Student: What surface of the target does this antibody cover?

Tutor: It covers short strands, an arginine-rich loop and neighbouring helices on a putative DNA-binding protein from Chitinophagaceae. All structures and binding outcomes here are computed, not measured.

Student: The target sequence is: MAKHVIDRLDRLDNLIRTKSTGTPQDLANKLNISRSTLYEYIGLLKSMGAPISFCRRRNSFYYEVEGKFHFNFKAS

The starting antibody variable domains are: VH: QVQLQQSRAELARPGASVKMSCKASGYTFSYGFMQWVKQRPGQALEWIGYIAIENDATKNNQKFKDKATLTADKSSSTAYMQLSSLTSDDSAVYYCARDNGFEEYWGQGTTLTVSS VL: DIVLTQSPAILSVTPGDSVSLSCRASQSVSDNLHWYQQRSHESPRLLITYASTLQSGIPSRFSGNGSGTDFTLNINSVETEDFGMYFCQQLYKTPETFGGGTKLEIK

Co-folded model of the target and the binder:
């Protein structure tokens, strides 16, 4: 189950970055989660520094400043 | 803090034109839409159109196609609406508004009075 | 154009009452229905987006529900600052349209 969360966060990041999320309900459906869980994920990404906004006329979440998440382990 | 400051009240004669401003402060005026809305006294809000800040693309309600012209100036963080060929039906309060999905910011409104 | 019909036009209540305001769309707008409050001599204030998502800074006594054509704004235990006009708005299809409003007034 933790793998599914990471995959969803990676997909969420990609959809936000490409401005192709749809409405909040569309995005929840795409990720197979509830709208409530979606907002928890949005909150998490925002707490990690992502400047996420939403445009009701474009029906997408988007980053106010371009950026990308990398959900990978990096050896030091 | 985020603010949309609209220009002062206008008094105009029929047939004239007026240009109203909406100055944004407290956020980056670079992406999204600025929308404009008309409200006659005691009546519902009426959507005029919007302008996309990043590329100046506009979308107008067909009802206002020949009435309202929307522009923006990124260097001064200001959006404008020009109303032309004024009639008494144009007397109303006009609002600018912008949303970021979590909050929506509205200007204080500009009252236009067109006296016959 | 999608017509939004709000009812009742006027709703007179006493503080502490709970009320429901109706918005009916002339065709389906899915969940793309949004609620505004406008107090006398003020600009509109966004309360709810996408039928049910409460906006930041809006008291939890406000809630919304509905989908398709029938939508409701609920106010549990009305407070004195809640009196004013309430509008619904659809963004499903251009042109964007607003309802005619419900005036919430003190009895």
């Amino acid at each position: 189950m933790a793998k599914h969360v990471i995959d969803r966060l990676d997909r969420l990041d990609n959809l936000i970055r490409t401005k192709s999320t749809g409405t909040p309900q569309d995005l929840a459906n795409k990720l197979n989660i509830s709208r409530s869980t979606l907002y928890e994920y949005i909150g998490l990404l925002k707490s990690m520094g992502a400047p996420i906004s939403f445009c009701r006329r474009r029906n997408s979440f988007y980053y106010e400043v371009e950026g990308k998440f990398h959900f990978n382990f990096k050896a030091s | 803090q985020v603010q949309l400051q609209q220009s002062r009240a206008e008094l105009a004669r029929p047939g004239a034109s007026v240009k109203m401003s909406c100055k944004a402060s407290g956020y980056t005026f670079s992406y999204g839409f600025m929308q404009w809305v008309k409200q006659r006294p005691g009546q519902a809000l009426e959507w005029i159109g919007y302008i996309a800040i990043e590329n100046d693309a506009t979308k107008n309600n067909q009802k206002f196609k020949d009435k309202a012209t929307l522009t923006a100036d990124k260097s001064s963080s200001t959006a404008y609406m020009q109303l032309s060929s004024l009639t008494s039906d144009d007397s109303a309060v006009y609002y600018c508004a912008r949303d970021n999905g979590f909050e929506e910011y509205w200007g204080q409104g500009t009252t236009l009075t067109v006296s016959s | 154009d999608i017509v939004l019909t709000q009812s009742p036009a006027i709703l007179s209540v006493t503080p502490g009452d709970s009320v429901s305001l109706s918005c009916r769309a002339s065709q389906s707008v899915s969940d793309n229905l949004h609620w505004y409050q406008q107090r006398s001599h003020e600009s509109p204030r966004l309360l709810i987006t996408y039928a049910s998502t409460l906006q930041s800074g809006i008291p939890s006594r406000f809630s919304g529900n509905g989908s398709g054509t029938d939508f409701t704004l609920n106010i549990n235990s009305v407070e004195t600052e809640d009196f004013g006009m309430y509008f619904c708005q659809q963004l499903y299809k251009t042109p964007e349209t607003f309802g005619g409003g419900t005036k919430l007034e003190i009895k």

Tutor: Antibody residues carry HC or LC, for heavy or light chain, and unprefixed residues belong to the target. Numbering is sequential along each chain. Each variant is compared with the parent, the best design so far.

Student: What happens with HC Asp56→Gly and HC Phe102→Leu?

Tutor: HC Asp56, in CDR-H2, has no steady target contact, while HC Phe102, in CDR-H3, rests against Ser53. Predicted binding is improved, and both mutations are kept. HC Gly56 makes no steady contact either and HC Leu102 only grazes Lys46, so the contacts don't explain the gain.

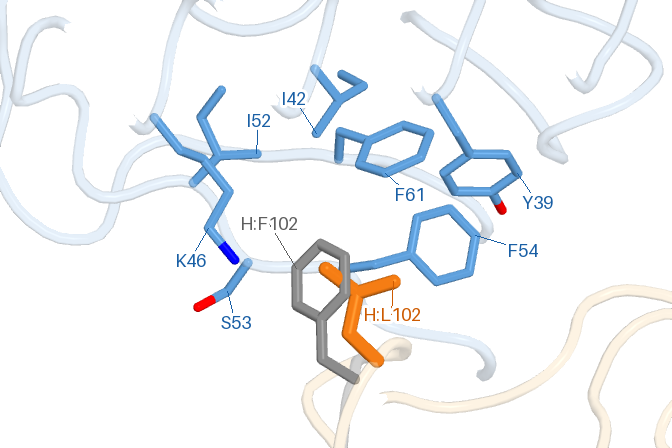
HC Phe102→Leu near Lys46 and Ser53, with the old side chain gray, the new one orange and target residues blue. Each close-up shows one of several predicted models, with close polar atoms joined by dashes; the text counts only contacts that most of the models share.

Student: And HC Tyr31→Arg with HC Asn100→Tyr?

Tutor: HC Tyr31, in CDR-H1, lies against Lys19, Arg58 and Tyr62, and HC Asn100 pairs backbones with Phe54. Predicted binding is improved, making this the parent. HC Arg31 forms a salt bridge with Glu66 and hydrogen bonds with Arg58, Tyr63 and Glu64, while HC Tyr100 leans on Glu64. Engaging this acidic stretch may outweigh the like charge of nearby Lys19 and lost salt bridges to Arg56 and Arg58.

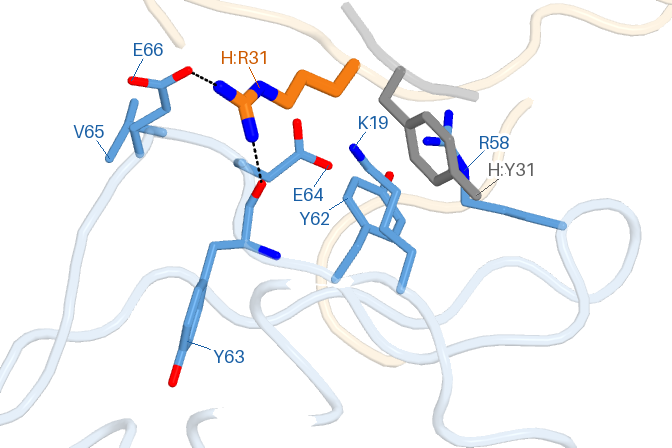
HC Tyr31→Arg among Lys19, Tyr62, Glu64 and Glu66.

Student: What about HC Ser30→Tyr, next door?

Tutor: The serine only brushes Glu64. Predicted binding is essentially unchanged, so the parent stays. Tyrosine also just brushes Glu64, suggesting that its ring finds little to hold.

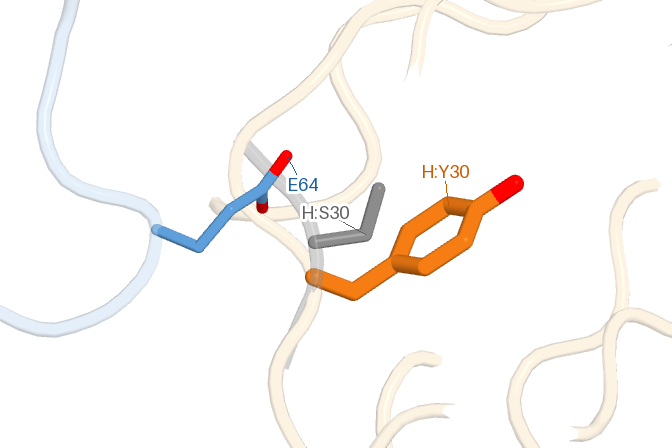
HC Ser30→Tyr beside Glu64.

Student: How does HC Ser30→Thr fare with LC Glu96→Tyr?

Tutor: HC Ser30 skims Glu64, and LC Glu96, in CDR-L3, forms a salt bridge with Arg57. Predicted binding is greatly reduced. No reliable complex emerges, so the new contacts are unknown. Losing an acidic partner for Arg57 is a plausible cause, though that mutation isn't isolated.

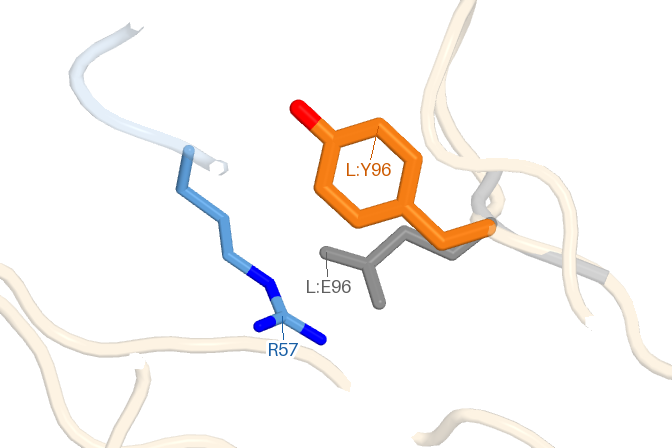
LC Glu96→Tyr near Arg57, overlaid on the parent's pose.

Student: Suppose HC Ser30→Thr comes with HC Gly101→Asp, HC Leu102→Glu and LC Leu91→Phe.

Tutor: Beyond the serine's faint Glu64 contact, HC Gly101 bonds through its backbone to Ser53 and Phe54, HC Leu102 now touches Tyr39 and Phe61, and LC Leu91 lies against Arg56 and Arg57. Predicted binding is sharply reduced, with no dependable pose. A charge against aromatic rings or crowding beside the arginines could be responsible.

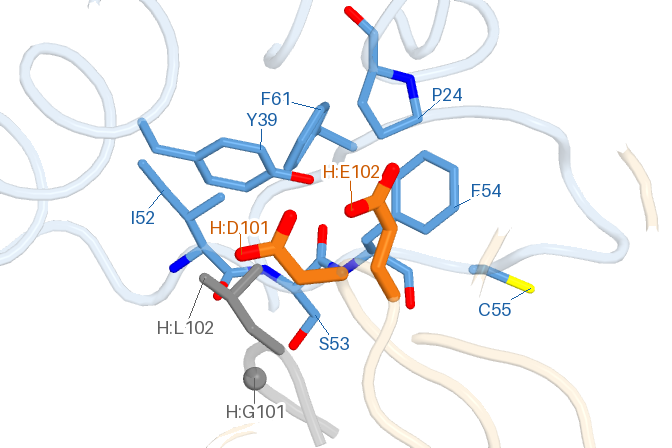
HC Leu102→Glu and HC Gly101→Asp near Tyr39, Phe54 and Phe61, overlaid on the parent's pose.

Student: What do HC Gln35→Asp and LC His34→Lys do?

Tutor: HC Gln35 hydrogen-bonds to Arg57, and LC His34, in CDR-L1, to Arg56. Predicted binding is greatly reduced, and the antibody's placement becomes uncertain. Lysine may repel Arg56, but the aspartate could contribute too.

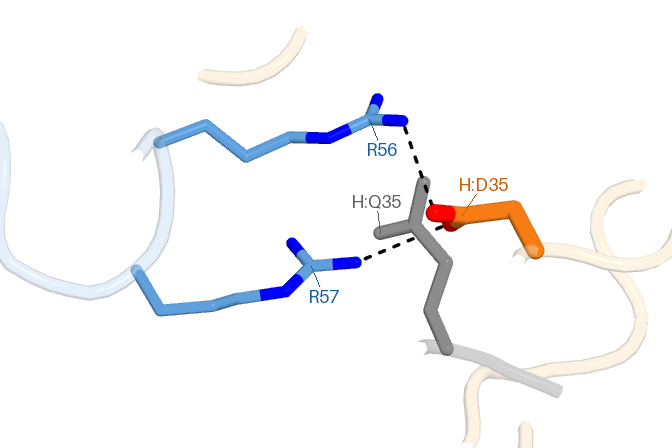
HC Gln35→Asp beside Arg56 and Arg57.

Student: And HC Phe33→Leu alone?

Tutor: That CDR-H1 ring sits against Cys55, Arg57 and Arg58. Predicted binding is improved, and the leucine carries forward. It keeps Cys55 and Arg58 but releases Arg57, while HC Arg31 gains contact with Val65. A smaller hydrophobic side chain may let the loop settle more comfortably.

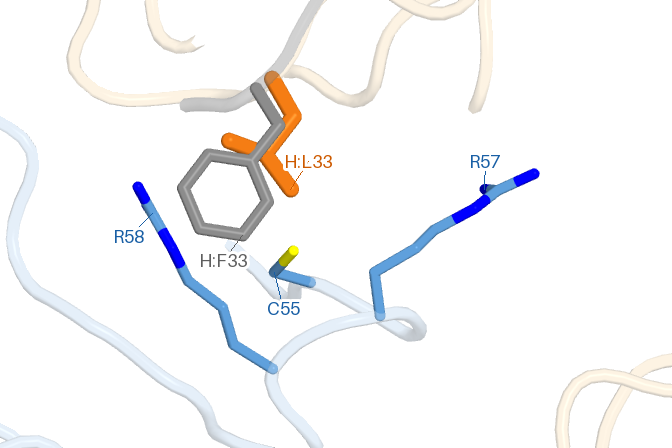
HC Phe33→Leu with Cys55, Arg57 and Arg58.

Student: What follows from HC Asp99→Asn?

Tutor: This CDR-H3 aspartate touches Phe54, hydrogen-bonds to Tyr62 and sits near the similarly charged Glu64. Predicted binding is greatly reduced, leaving no trustworthy pose. Those contacts don't explain it, since asparagine should ease the repulsion and can still hydrogen-bond.

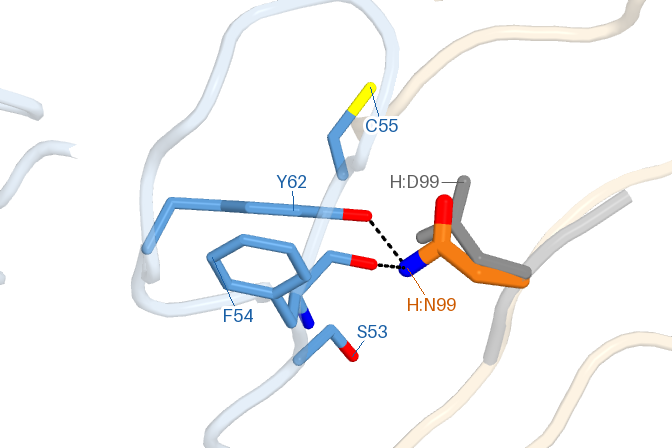
HC Asp99→Asn near Phe54, Cys55 and Tyr62.

Student: How about HC Gly101→Asp with LC Asp31→Asn?

Tutor: The glycine's backbone holds Ser53 and Phe54, while LC Asp31 has no steady contact in this parent. Predicted binding is about unchanged, and neither mutation is kept. HC Asp101 preserves the backbone bonds and adds a salt bridge to Lys46, perhaps offset by lost LC hydrogen bonds to Arg35 and Asn59.

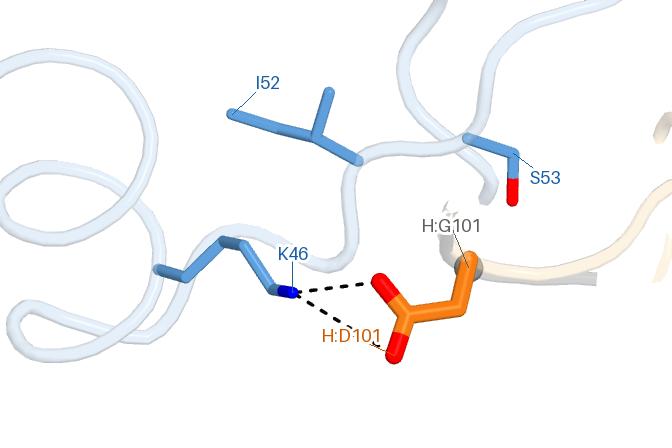
HC Gly101→Asp near Lys46, Ile52 and Ser53.

Student: What if HC Leu33→Phe and HC Leu102→Phe restore the original rings?

Tutor: HC Leu33 contacts Cys55 and Arg58, and HC Leu102 contacts Tyr39 and Phe61. Predicted binding is reduced. HC Phe33 trades Arg58 for Arg57, and HC Phe102 spreads across Ile42, Ile52, Ser53, Phe54 and Phe61. Undoing the favorable HC Leu33 probably contributes, and the broader packing doesn't compensate.

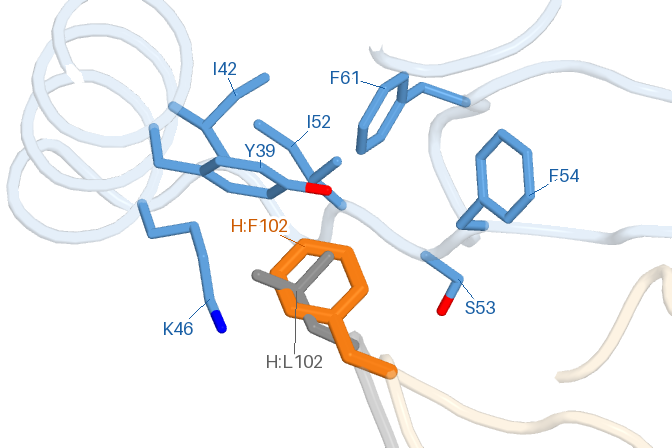
HC Leu102→Phe among Ile42, Ile52, Phe54 and Phe61.

Student: And HC Gln35→Tyr?

Tutor: The glutamine lies along Arg57 and hydrogen-bonds to it. Predicted binding is roughly unchanged, so the parent stands. Tyrosine makes the same kinds of contact and seems to do the same job.

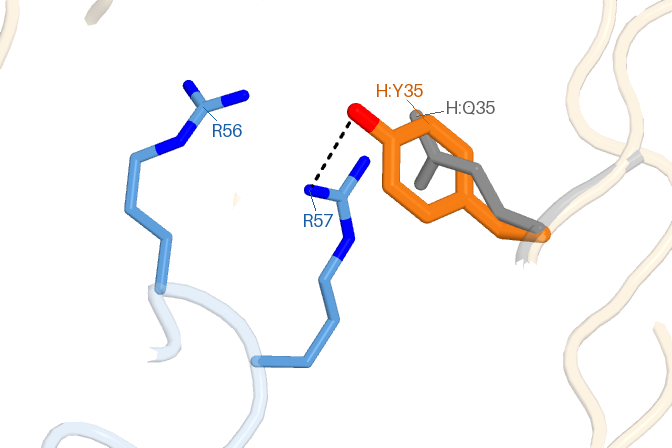
HC Gln35→Tyr beside Arg56 and Arg57.

Student: What comes of HC Arg31→Tyr with HC Asp99→Tyr?

Tutor: HC Arg31 engages Arg58, Tyr62, Glu64 and Val65, and HC Asp99 contacts Phe54 and Tyr62. Predicted binding is greatly reduced, and no convincing complex forms. The arginine's contacts may be missed, or a ring may be too bulky at HC position 99.

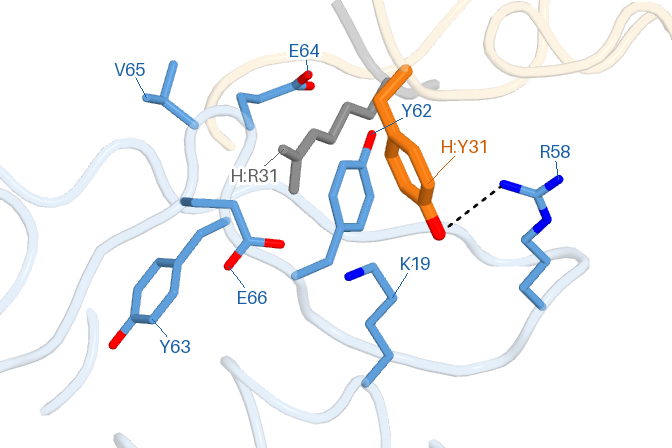
HC Arg31→Tyr near Arg58, Tyr62 and Glu64.

Student: What about HC Gln35→Tyr, HC Arg98→Lys, HC Asp99→Asn and LC Gln89→Asp together?

Tutor: HC Gln35 bonds to Arg57, HC Arg98 grazes Tyr62 and Glu64, HC Asp99 contacts Phe54 and Tyr62, and LC Gln89, in CDR-L3, hydrogen-bonds to Arg56. Predicted binding is improved, and all four enter the parent. LC Asp89 forms a salt bridge with Arg56, and HC Asn99 touches Cys55 and bonds to Tyr62 and the Phe54 backbone. HC Tyr35 holds Arg57, while HC Lys98 has no steady contact.

The same asparagine is very costly alone, so context matters. Perhaps the new acid beside Arg56 makes up for the one removed, but no single mutation can take the credit.

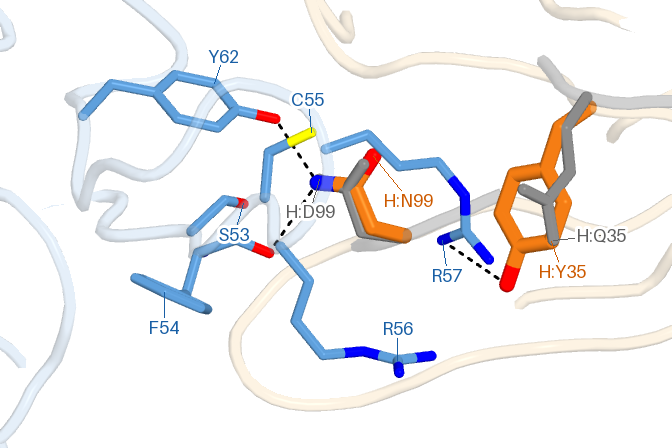
HC Asp99→Asn and HC Gln35→Tyr with Phe54, Cys55, Arg57 and Tyr62.

Student: How does HC Gly101→Pro fare?

Tutor: Glycine still makes backbone hydrogen bonds to Ser53 and Phe54. With proline, predicted binding is greatly reduced. The Phe54 bond survives, but the Ser53 bond gives way to simple packing, and CDR-H1 loses hydrogen bonds to Glu64. Proline's rigid ring and missing amide hydrogen probably suit this strand poorly.

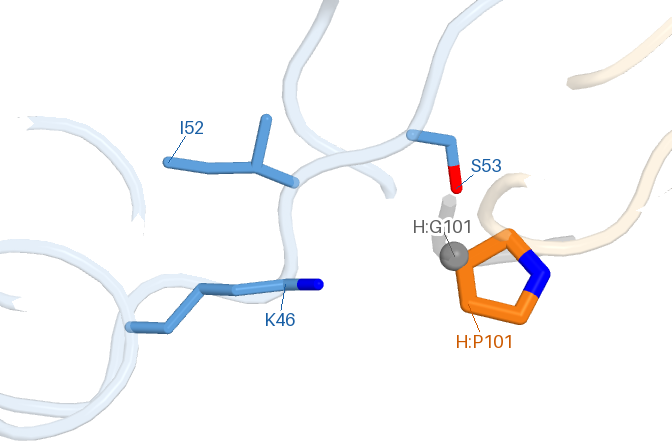
HC Gly101→Pro near Ile52 and Ser53.

Student: And HC Tyr35→Phe, HC Gly101→Leu, HC Leu102→Val and LC Leu91→Tyr?

Tutor: HC Tyr35 bonds to Arg57 and HC Gly101 to Ser53 and Phe54. HC Leu102 touches Phe61, and LC Leu91 touches Arg56 and Arg57. Predicted binding is steeply reduced, without a reliable pose. Removing the hydroxyl beside Arg57 or adding bulk in close quarters might explain it.

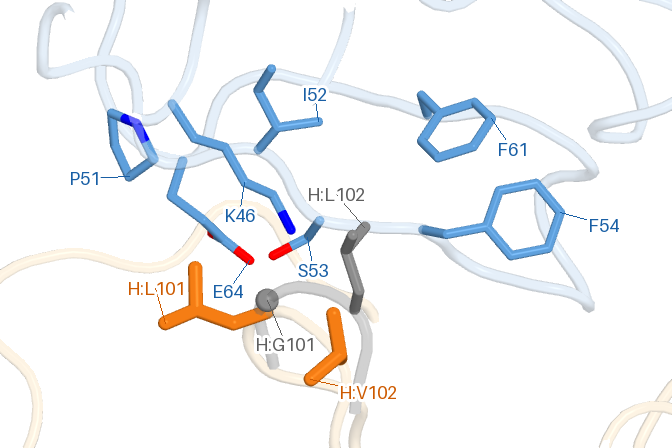
HC Gly101→Leu and HC Leu102→Val near Ser53, Phe54 and Phe61.

Student: What happens with HC Phe29→Ser, HC Tyr35→Gln, HC Asn99→Asp and HC Tyr100→Asp?

Tutor: HC Phe29 and HC Tyr100 both lean on Glu64, HC Tyr35 holds Arg57, and HC Asn99 engages Phe54, Cys55 and Tyr62. Predicted binding is greatly reduced. HC Ser29 still meets Glu64 and HC Gln35 meets Arg57 without a hydrogen bond, but both aspartates hardly reach the target. CDR-H1 also loses bonds to Tyr62 and Glu64. Extra negative charge near Glu64 may loosen this region.

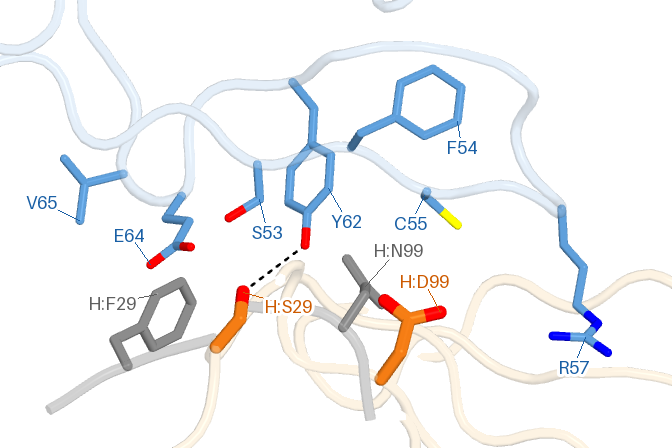
HC Asn99→Asp and HC Phe29→Ser with Phe54, Tyr62 and Glu64.

Student: Consider HC Phe29→Pro, HC Tyr100→Lys, LC Asp31→His and LC Leu91→Val.

Tutor: Both rings contact Glu64, LC Asp31 now forms a salt bridge with Arg35, and LC Leu91 supports Arg56 and Arg57. Predicted binding is heavily reduced, and the pose is unresolved. With several sites altered at once, the cause can't be assigned.

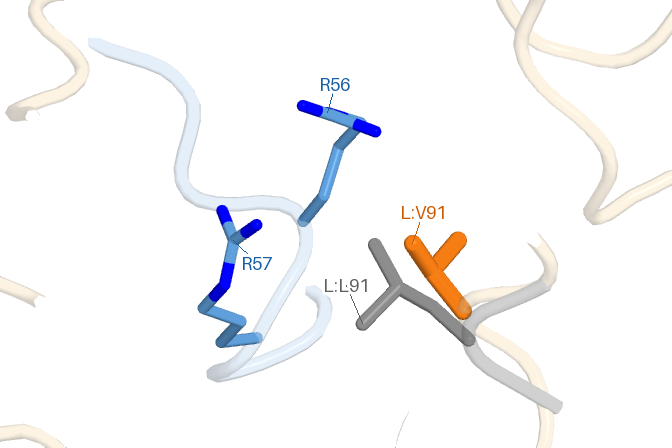
LC Leu91→Val near Arg56 and Arg57, overlaid on the parent's pose.

Student: And HC Leu102→Met with LC His34→Tyr?

Tutor: The leucine rests on Phe61 and the histidine on Arg56. Predicted binding is reduced. Both contacts persist, and HC Met102 adds Ile52, but LC Asp31 loses its Arg35 salt bridge and LC Tyr50 loses contacts with Arg35 and Arg56. The larger LC Tyr34 may displace its neighbours.

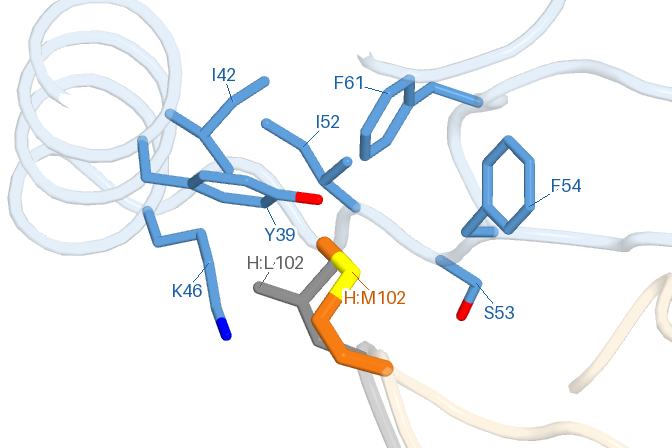
HC Leu102→Met near Ile52 and Phe61.

Student: Which design comes out best?

Tutor: It is the parent carrying HC Arg31, HC Leu33, HC Tyr35, HC Gly56, HC Lys98, HC Asn99, HC Tyr100, HC Leu102 and LC Asp89. Predicted binding is greatly improved over the start, and the interface is modelled with confidence.

Its sequence is: VH: QVQLQQSRAELARPGASVKMSCKASGYTFSRGLMYWVKQRPGQALEWIGYIAIENGATKNNQKFKDKATLTADKSSSTAYMQLSSLTSDDSAVYYCAKNYGLEEYWGQGTTLTVSS VL: DIVLTQSPAILSVTPGDSVSLSCRASQSVSDNLHWYQQRSHESPRLLITYASTLQSGIPSRFSGNGSGTDFTLNINSVETEDFGMYFCDQLYKTPETFGGGTKLEIK

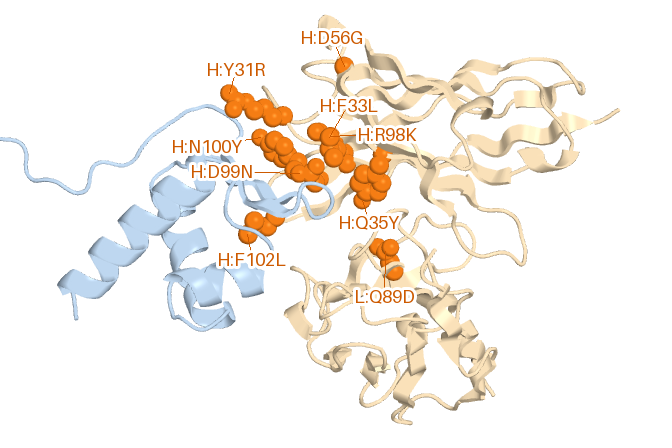
The final complex, with the target pale blue, the antibody pale orange and side chains that differ from the start as orange spheres.

Student: So what does this target want from a binder?

Tutor: The predictions favor surrounding Arg56 and Arg57 with acids at HC Glu104, LC Asp89 and LC Glu96, supported by LC Leu91 and a hydrogen-bonding tyrosine or glutamine at HC position 35. Along Ser53 and Phe54, they favor backbone bonding from HC position 101, with HC Leu102 against Phe61. They prefer leucine to phenylalanine at HC position 33, and favor HC Arg31 together with HC Tyr100 around Glu64. HC Asn99 is favored only alongside its companion mutations.

They argue against proline at HC position 101, and against combinations that remove an acid from the arginine loop, put lysine or larger LC rings beside it, or gather acids near Glu64.